# Fitting a nanobody to bacterial ADP-ribose pyrophosphatase

This site on a bacterial ADP-ribose pyrophosphatase posed a problem of mixed chemistry. The target's strands offered nonpolar and aromatic side chains with charged residues close by, while its loops, rich in glycine and proline, offered mostly backbone and small ridges. A binder had to cover the greasy surface without stranding the polar groups around it.

Target sequence: MHPGPRRSRGAPLIVKSPAVGVGGLIIRPDGRVLVVRRAHPPGAGSWSLPGGKVRPGERLQEALRREMLEETGLSVLVGPLLDVVEVLREGFHYVVIDYLCTPLGDADMARASDDASELRWVTEQAAQSEDLGLTPEVLRVIDRGLTAWSGTLDEQD

Starting nanobody: QVQLVESGGGLVQPGGSLRLSCAASGFTFSDFWMNWYRQVPGQGLEWVTSINIVSHPNYADSVKGRFTVSRDNPKSTVSLQMNSLKPEDTGVYYCMASDEYLWDLQHWGQGTQVTVSS

Here is the predicted structure of the unmutated complex.
Amino acid sequence: MHPGPRRSRGAPLIVKSPAVGVGGLIIRPDGRVLVVRRAHPPGAGSWSLPGGKVRPGERLQEALRREMLEETGLSVLVGPLLDVVEVLREGFHYVVIDYLCTPLGDADMARASDDASELRWVTEQAAQSEDLGLTPEVLRVIDRGLTAWSGTLDEQD
Amino acid sequence: QVQLVESGGGLVQPGGSLRLSCAASGFTFSDFWMNWYRQVPGQGLEWVTSINIVSHPNYADSVKGRFTVSRDNPKSTVSLQMNSLKPEDTGVYYCMASDEYLWDLQHWGQGTQVTVSS
């Protein structure tokens, strides 16, 4: 009976499985995208895409629908994958998977959850404004999502 | 090996100014949000301000217009300029680095005392 291979990264080392998160770029019919403002420190007042952690046993699209409903009040149709963000820190590893989303119902029914102080529908130009402080990673997802979304509009059947 | 060291605290009269600094080492400074918290005697920690990785700041209502946070990524420092100080600004000021993808990943300094008193 042999133990499997193990690697130590010095002492003390804690080896953890990567955590997985999902983020949604929700695009409404007029081409605006939804950003959420974080309510509580740390990070209070920051703008980002809605999203959260995947639970054990939960499929990625299942987690995404749950997080969009919890954070924005919207039910969404999940579209293509837009980006994978890998975050490596000492002792921690997590992966964030971002999807294009479209509202299944009335986009005007969006509402902030307890975790968010505010929701905002923004144009691409407004998203690039320094007033929101969006990071390059978020802006890249917005660009990719609008490109993919525009492609679906060109298809009629 | 991770270190955050605050400096610049002291005794100042009401209406005065102080500039706090926080020197960071042992991690990739530019990947982290930088935060200032304060502990008022007999109360818990109170968030004061944050500055994100693209230098966008956010402030608690109680300090807006009086305090200015800034960061210098090449020098791995964050600063807090505190103007128009009031006695209620008295406390121990802590620098904290946080990760925007995993907010529970935090590095804390040991604090610097600010006392606003005549």

All structures and binding outcomes here were computed, and none came from experiment. Residues are numbered sequentially along each chain, without an antibody numbering scheme.

In the starting model, the nanobody's CDR1 touched target R89, G43 and S46, and CDR2 lay along target E130 to P136. CDR3 covered the strand surface around target V87, F92 and Y94. Each mutant was made from the current lead, the best design up to that point.

## Target R89 and the G43 loop

The binder mutation D99→N was predicted to bind far worse than the starting design. D99, in CDR3, had formed a salt bridge with target R89, and the mutant could not be placed reliably on the target. Asparagine has nearly the same shape as aspartate but is neutral, which suggested that the charge mattered.

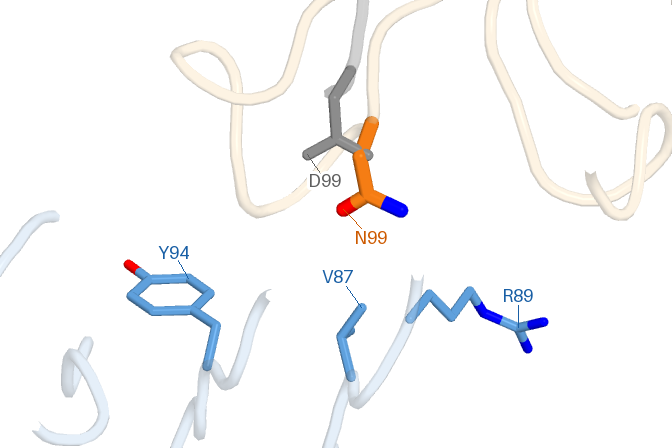
Binder D99→N beside target V87, R89 and Y94, with the old side chain in gray, the new one in orange and target residues in blue. In every panel, a dashed line is a polar contact in that particular model; only those that persist from model to model count as bonds in the text.

With W33→M in CDR1, the nanobody was predicted to bind better, and this mutant became the current lead. The tryptophan had rested against target G43 and S46, whereas methionine kept only G43. Binder N58 also gained a hydrogen bond to target R37, so the slimmer side chain may have let the neighboring CDR2 settle more favorably.

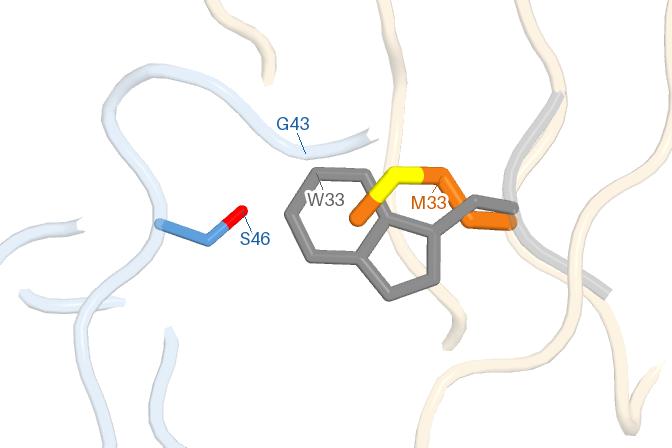
Binder W33→M with target G43 and S46.

D31→P, also in CDR1, was predicted to bind better and was carried forward. Proline stayed against target R89 but gave up the aspartate's salt bridge, while binder H56 recovered contact with target D131. This second bridge to R89 appeared dispensable, and proline may have helped by restricting the loop's motion.

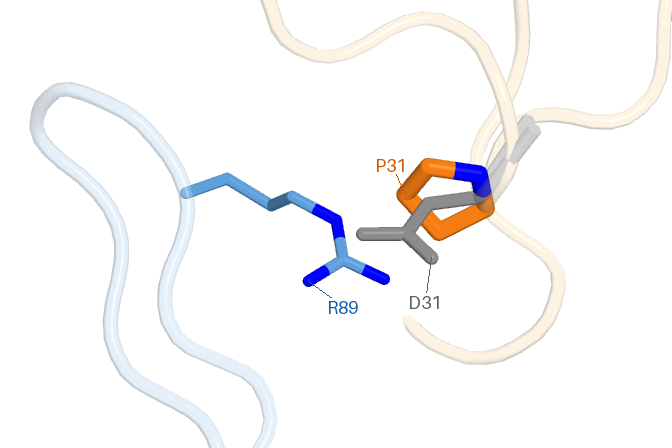
Binder D31→P next to target R89.

## The loops around target P136 and P42

The CDR2 mutant V54→N was predicted to bind far worse than the current lead. Valine had sat against target G133 and P136, and no dependable binding pose emerged without it. A polar amide was probably a poor substitute beside the nonpolar proline ring.

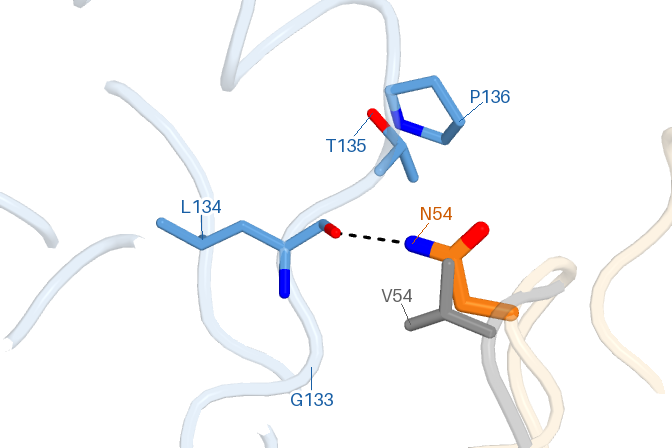
Binder V54→N along target G133, L134, T135 and P136.

S98→D, at the base of CDR3, gave a nanobody predicted to bind much worse. Serine had only grazed target P42, and the mutant's placement was too uncertain to interpret. One possible cause was the cost of confining a negative charge directly beside binder D99.

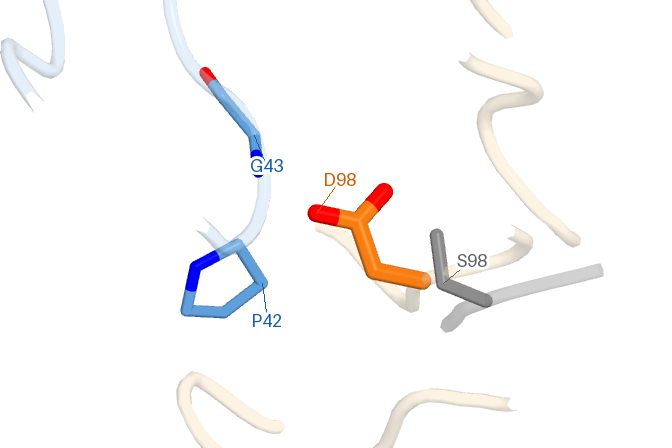
Binder S98→D near target P42 and G43.

## The strand surface and target E137

A mutant combining I53→M in CDR2 with Y101→M and Q106→M in CDR3 was predicted to bind worse. M53 kept the contact with target T135 and added P136, while position 106 lost its faint contact with target P42. Binder Y101 had spanned target V85, V87, Y94 and V96, but methionine reached only V85 and V96. Losing the ring was a plausible cause, although the three mutations were not separated.

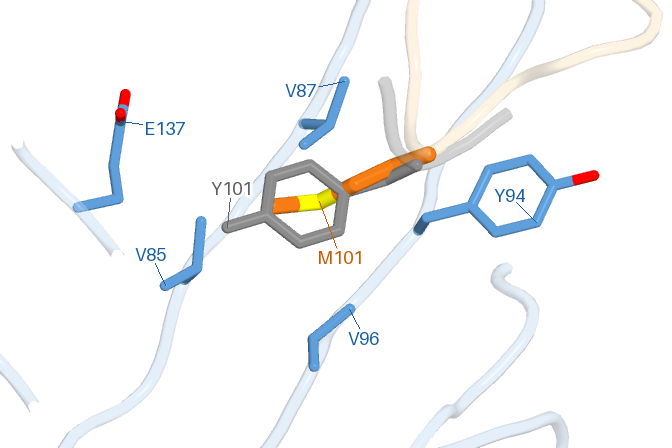
Binder Y101→M among target V85, V87, Y94, V96 and E137.

The CDR3 pair Y101→H and D104→E was predicted to bind better and became the current lead. Histidine lost target V85 but retained V87, Y94 and V96, and added a hydrogen bond to target E137. The longer E104 reached target F92, where aspartate had made no lasting contact. Target E90 also gained a contact with binder L105 and a hydrogen bond with binder H107. A small polar ring seemed suited to the border between the valines and E137, though either mutation could have supplied the gain.

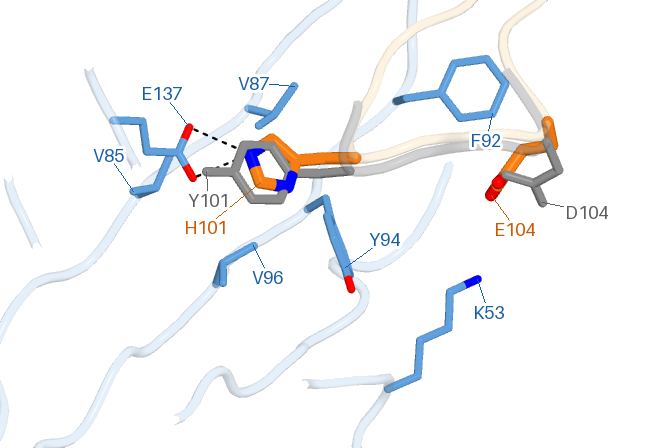
Binder Y101→H and D104→E with target residues including V87, F92, Y94, V96 and E137.

## The backbone around target D131

Together, the binder mutations P31→T, H56→Y and E100→T were predicted to bind far worse. P31 had leaned on target R89, and E100 had brushed target T135. H56 had lain against target D131, L132 and G133, with a hydrogen bond to the D131 backbone. The larger tyrosine may not have reproduced that fit, but the mutant yielded no trustworthy structure in which to check.

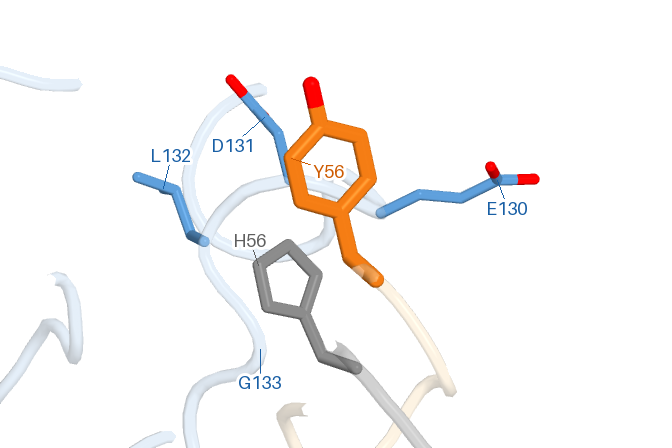
Binder H56→Y beside target E130, D131, L132 and G133.

## The turn from target R89 to F92

The nanobody carrying F27→A, E104→K and Q106→N was predicted to bind much worse, and its position on the target was unresolved. F27 and Q106 had made only glancing contacts with target E90 and P42, respectively, while E104 had touched target F92. Reversing a charge near target K53 could have hurt, as could removing a phenylalanine that may have supported CDR1.

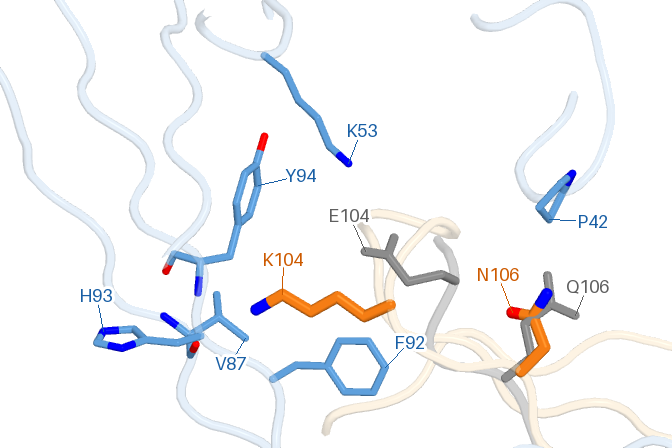
Binder E104→K and Q106→N, laid onto the earlier design's pose, near target P42, K53, F92 and Y94.

N35→E in CDR1, combined with L102→M and L105→R in CDR3, was predicted to bind far worse and gave no convincing pose. N35 had scarcely met target G43, but L102 had covered target V87, F92 and Y94, and L105 had covered R89, E90 and F92. An arginine beside target R89 or a partly buried glutamate at position 35 might each have been disruptive.

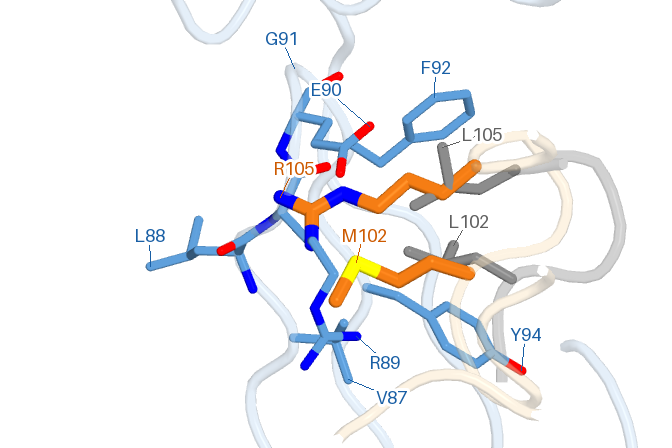
Binder L102→M and L105→R, superimposed on the earlier design's pose, with target V87, R89, E90, F92 and Y94.

The single binder mutation D99→P was predicted to bind far worse. Proline exchanged the salt bridge to target R89 for contacts with F92 and Y94, and the nanobody shifted. Despite new contacts elsewhere, binder H101 and L102 both left target V87, and H101 lost its hydrogen bond to target E137. As with asparagine, the result pointed to the aspartate's charge as an anchor.

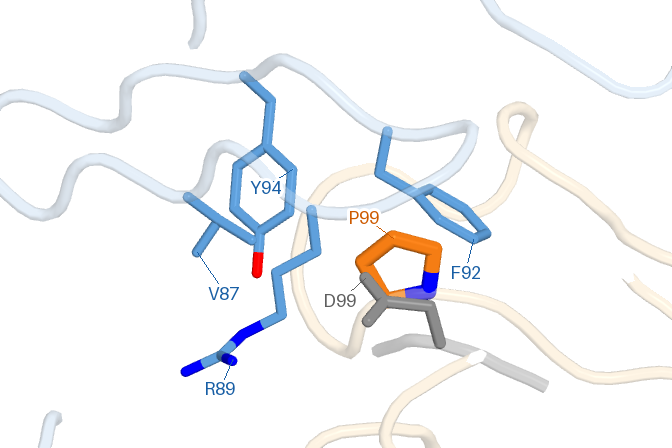
Binder D99→P with target V87, R89, F92 and Y94.

With I53→V and L105→I, the nanobody was predicted to bind much worse. V53 still met target T135, but I105 kept only target F92, losing R89 and E90. The pose moved, breaking the salt bridge from binder D99 and drawing H101 and L102 off target V87, though new contacts formed with target Y94. Isoleucine branches closer to the backbone than leucine and may have displaced CDR3, but it was not tested alone.

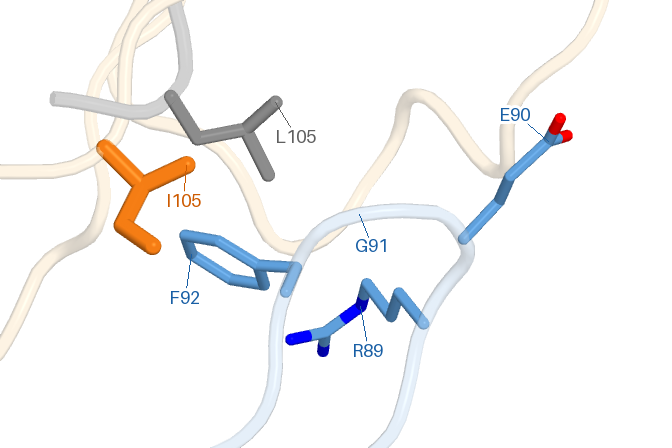
Binder L105→I at target R89, E90, G91 and F92.

The CDR1 mutant F27→I was predicted to bind worse. Both side chains merely skimmed target E90, but binder H107 lost its hydrogen bond to that residue. The effect was probably indirect, perhaps through altered packing within the nanobody.

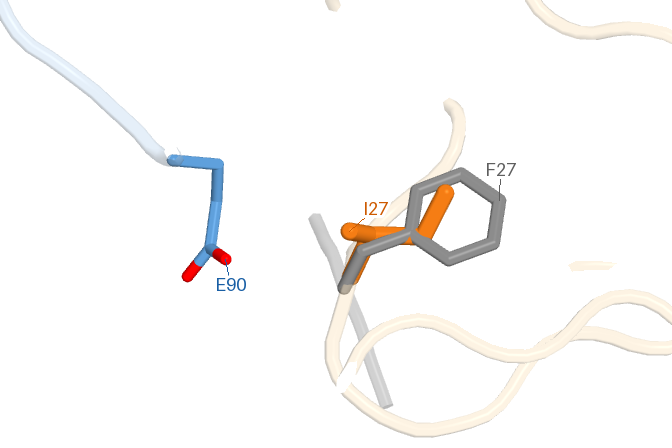
Binder F27→I near target E90.

## The surface by target K53 and Y94

The binder combination P31→Q, S98→T and L102→F was predicted to bind better and replaced the current lead. Q31 made only marginal contact with target R89, and T98 had no consistent partner. F102 kept target Y94 and reached K53 in place of V87 and F92. Binder E104 lost target F92, and L105 and H107 lost their interactions with target E90. The new ring may have fitted well between lysine and tyrosine, but the contacts alone did not explain the gain or assign it to one mutation.

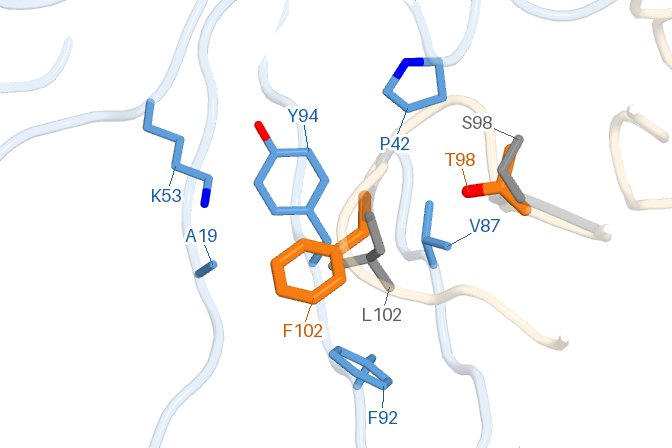
Binder L102→F and S98→T with target residues including P42, K53, V87, F92 and Y94.

## The backbone at target G133

N52→Q in CDR2 was predicted to bind far worse than the current lead. Asparagine had formed a hydrogen bond to the backbone of target G133, and the mutant had no well-defined pose. Glutamine carries the same amide one carbon farther out, so the interaction probably depended on exact reach.

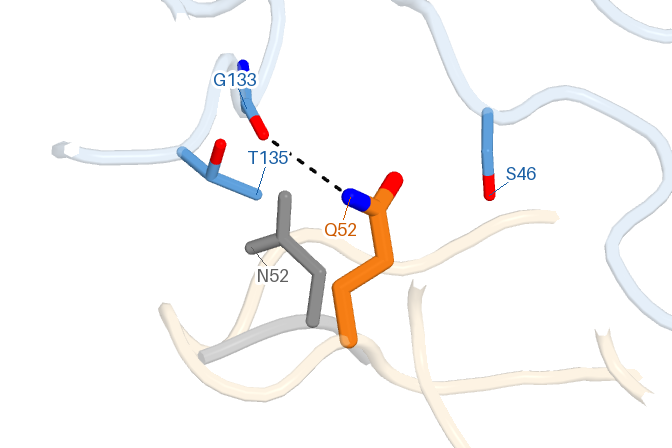
Binder N52→Q beside target S46, G133 and T135.

## The whole interface

The best design was the lead produced by P31→Q, S98→T and L102→F. Relative to the starting nanobody it carried D31→Q, W33→M, S98→T, Y101→H, L102→F and D104→E. It was predicted to bind far better than the start, with a confidently modelled interface.

Final nanobody: QVQLVESGGGLVQPGGSLRLSCAASGFTFSQFMMNWYRQVPGQGLEWVTSINIVSHPNYADSVKGRFTVSRDNPKSTVSLQMNSLKPEDTGVYYCMATDEHFWELQHWGQGTQVTVSS

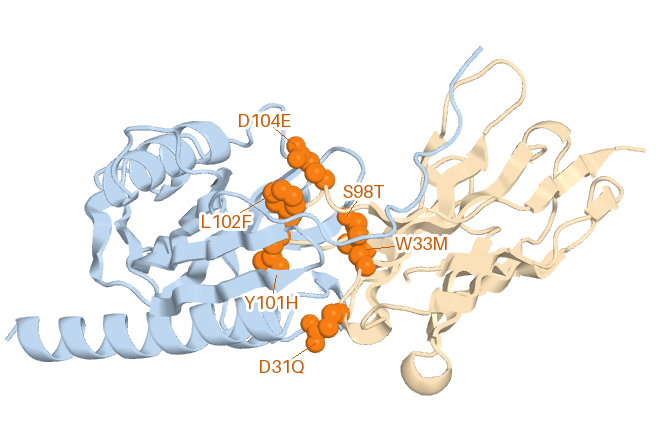
The final complex, with the target in pale blue, the binder in pale orange and side chains that differ from the start as orange spheres.

The predictions favored an aspartate at binder position 99 to pair with target R89, and a leucine at 105 against target R89 and F92. On the strand surface they favored rings, with histidine at 101 reaching target E137 and phenylalanine at 102 meeting target K53 and Y94, although both arrived alongside other mutations. In CDR2 they favored the short amide of N52, the small nonpolar V54 and, less certainly, H56 against the target backbone. At binder position 33 methionine was preferred to tryptophan, and position 31 did not need a charge.

The changes to avoid, by the same predictions, were removing the binder's charge at 99, adding an acid at 98, lengthening the amide at 52, putting an amide at 54 and trimming the ring at 27. Even chemically similar replacements fared poorly where charge, reach or shape appeared to hold the pose.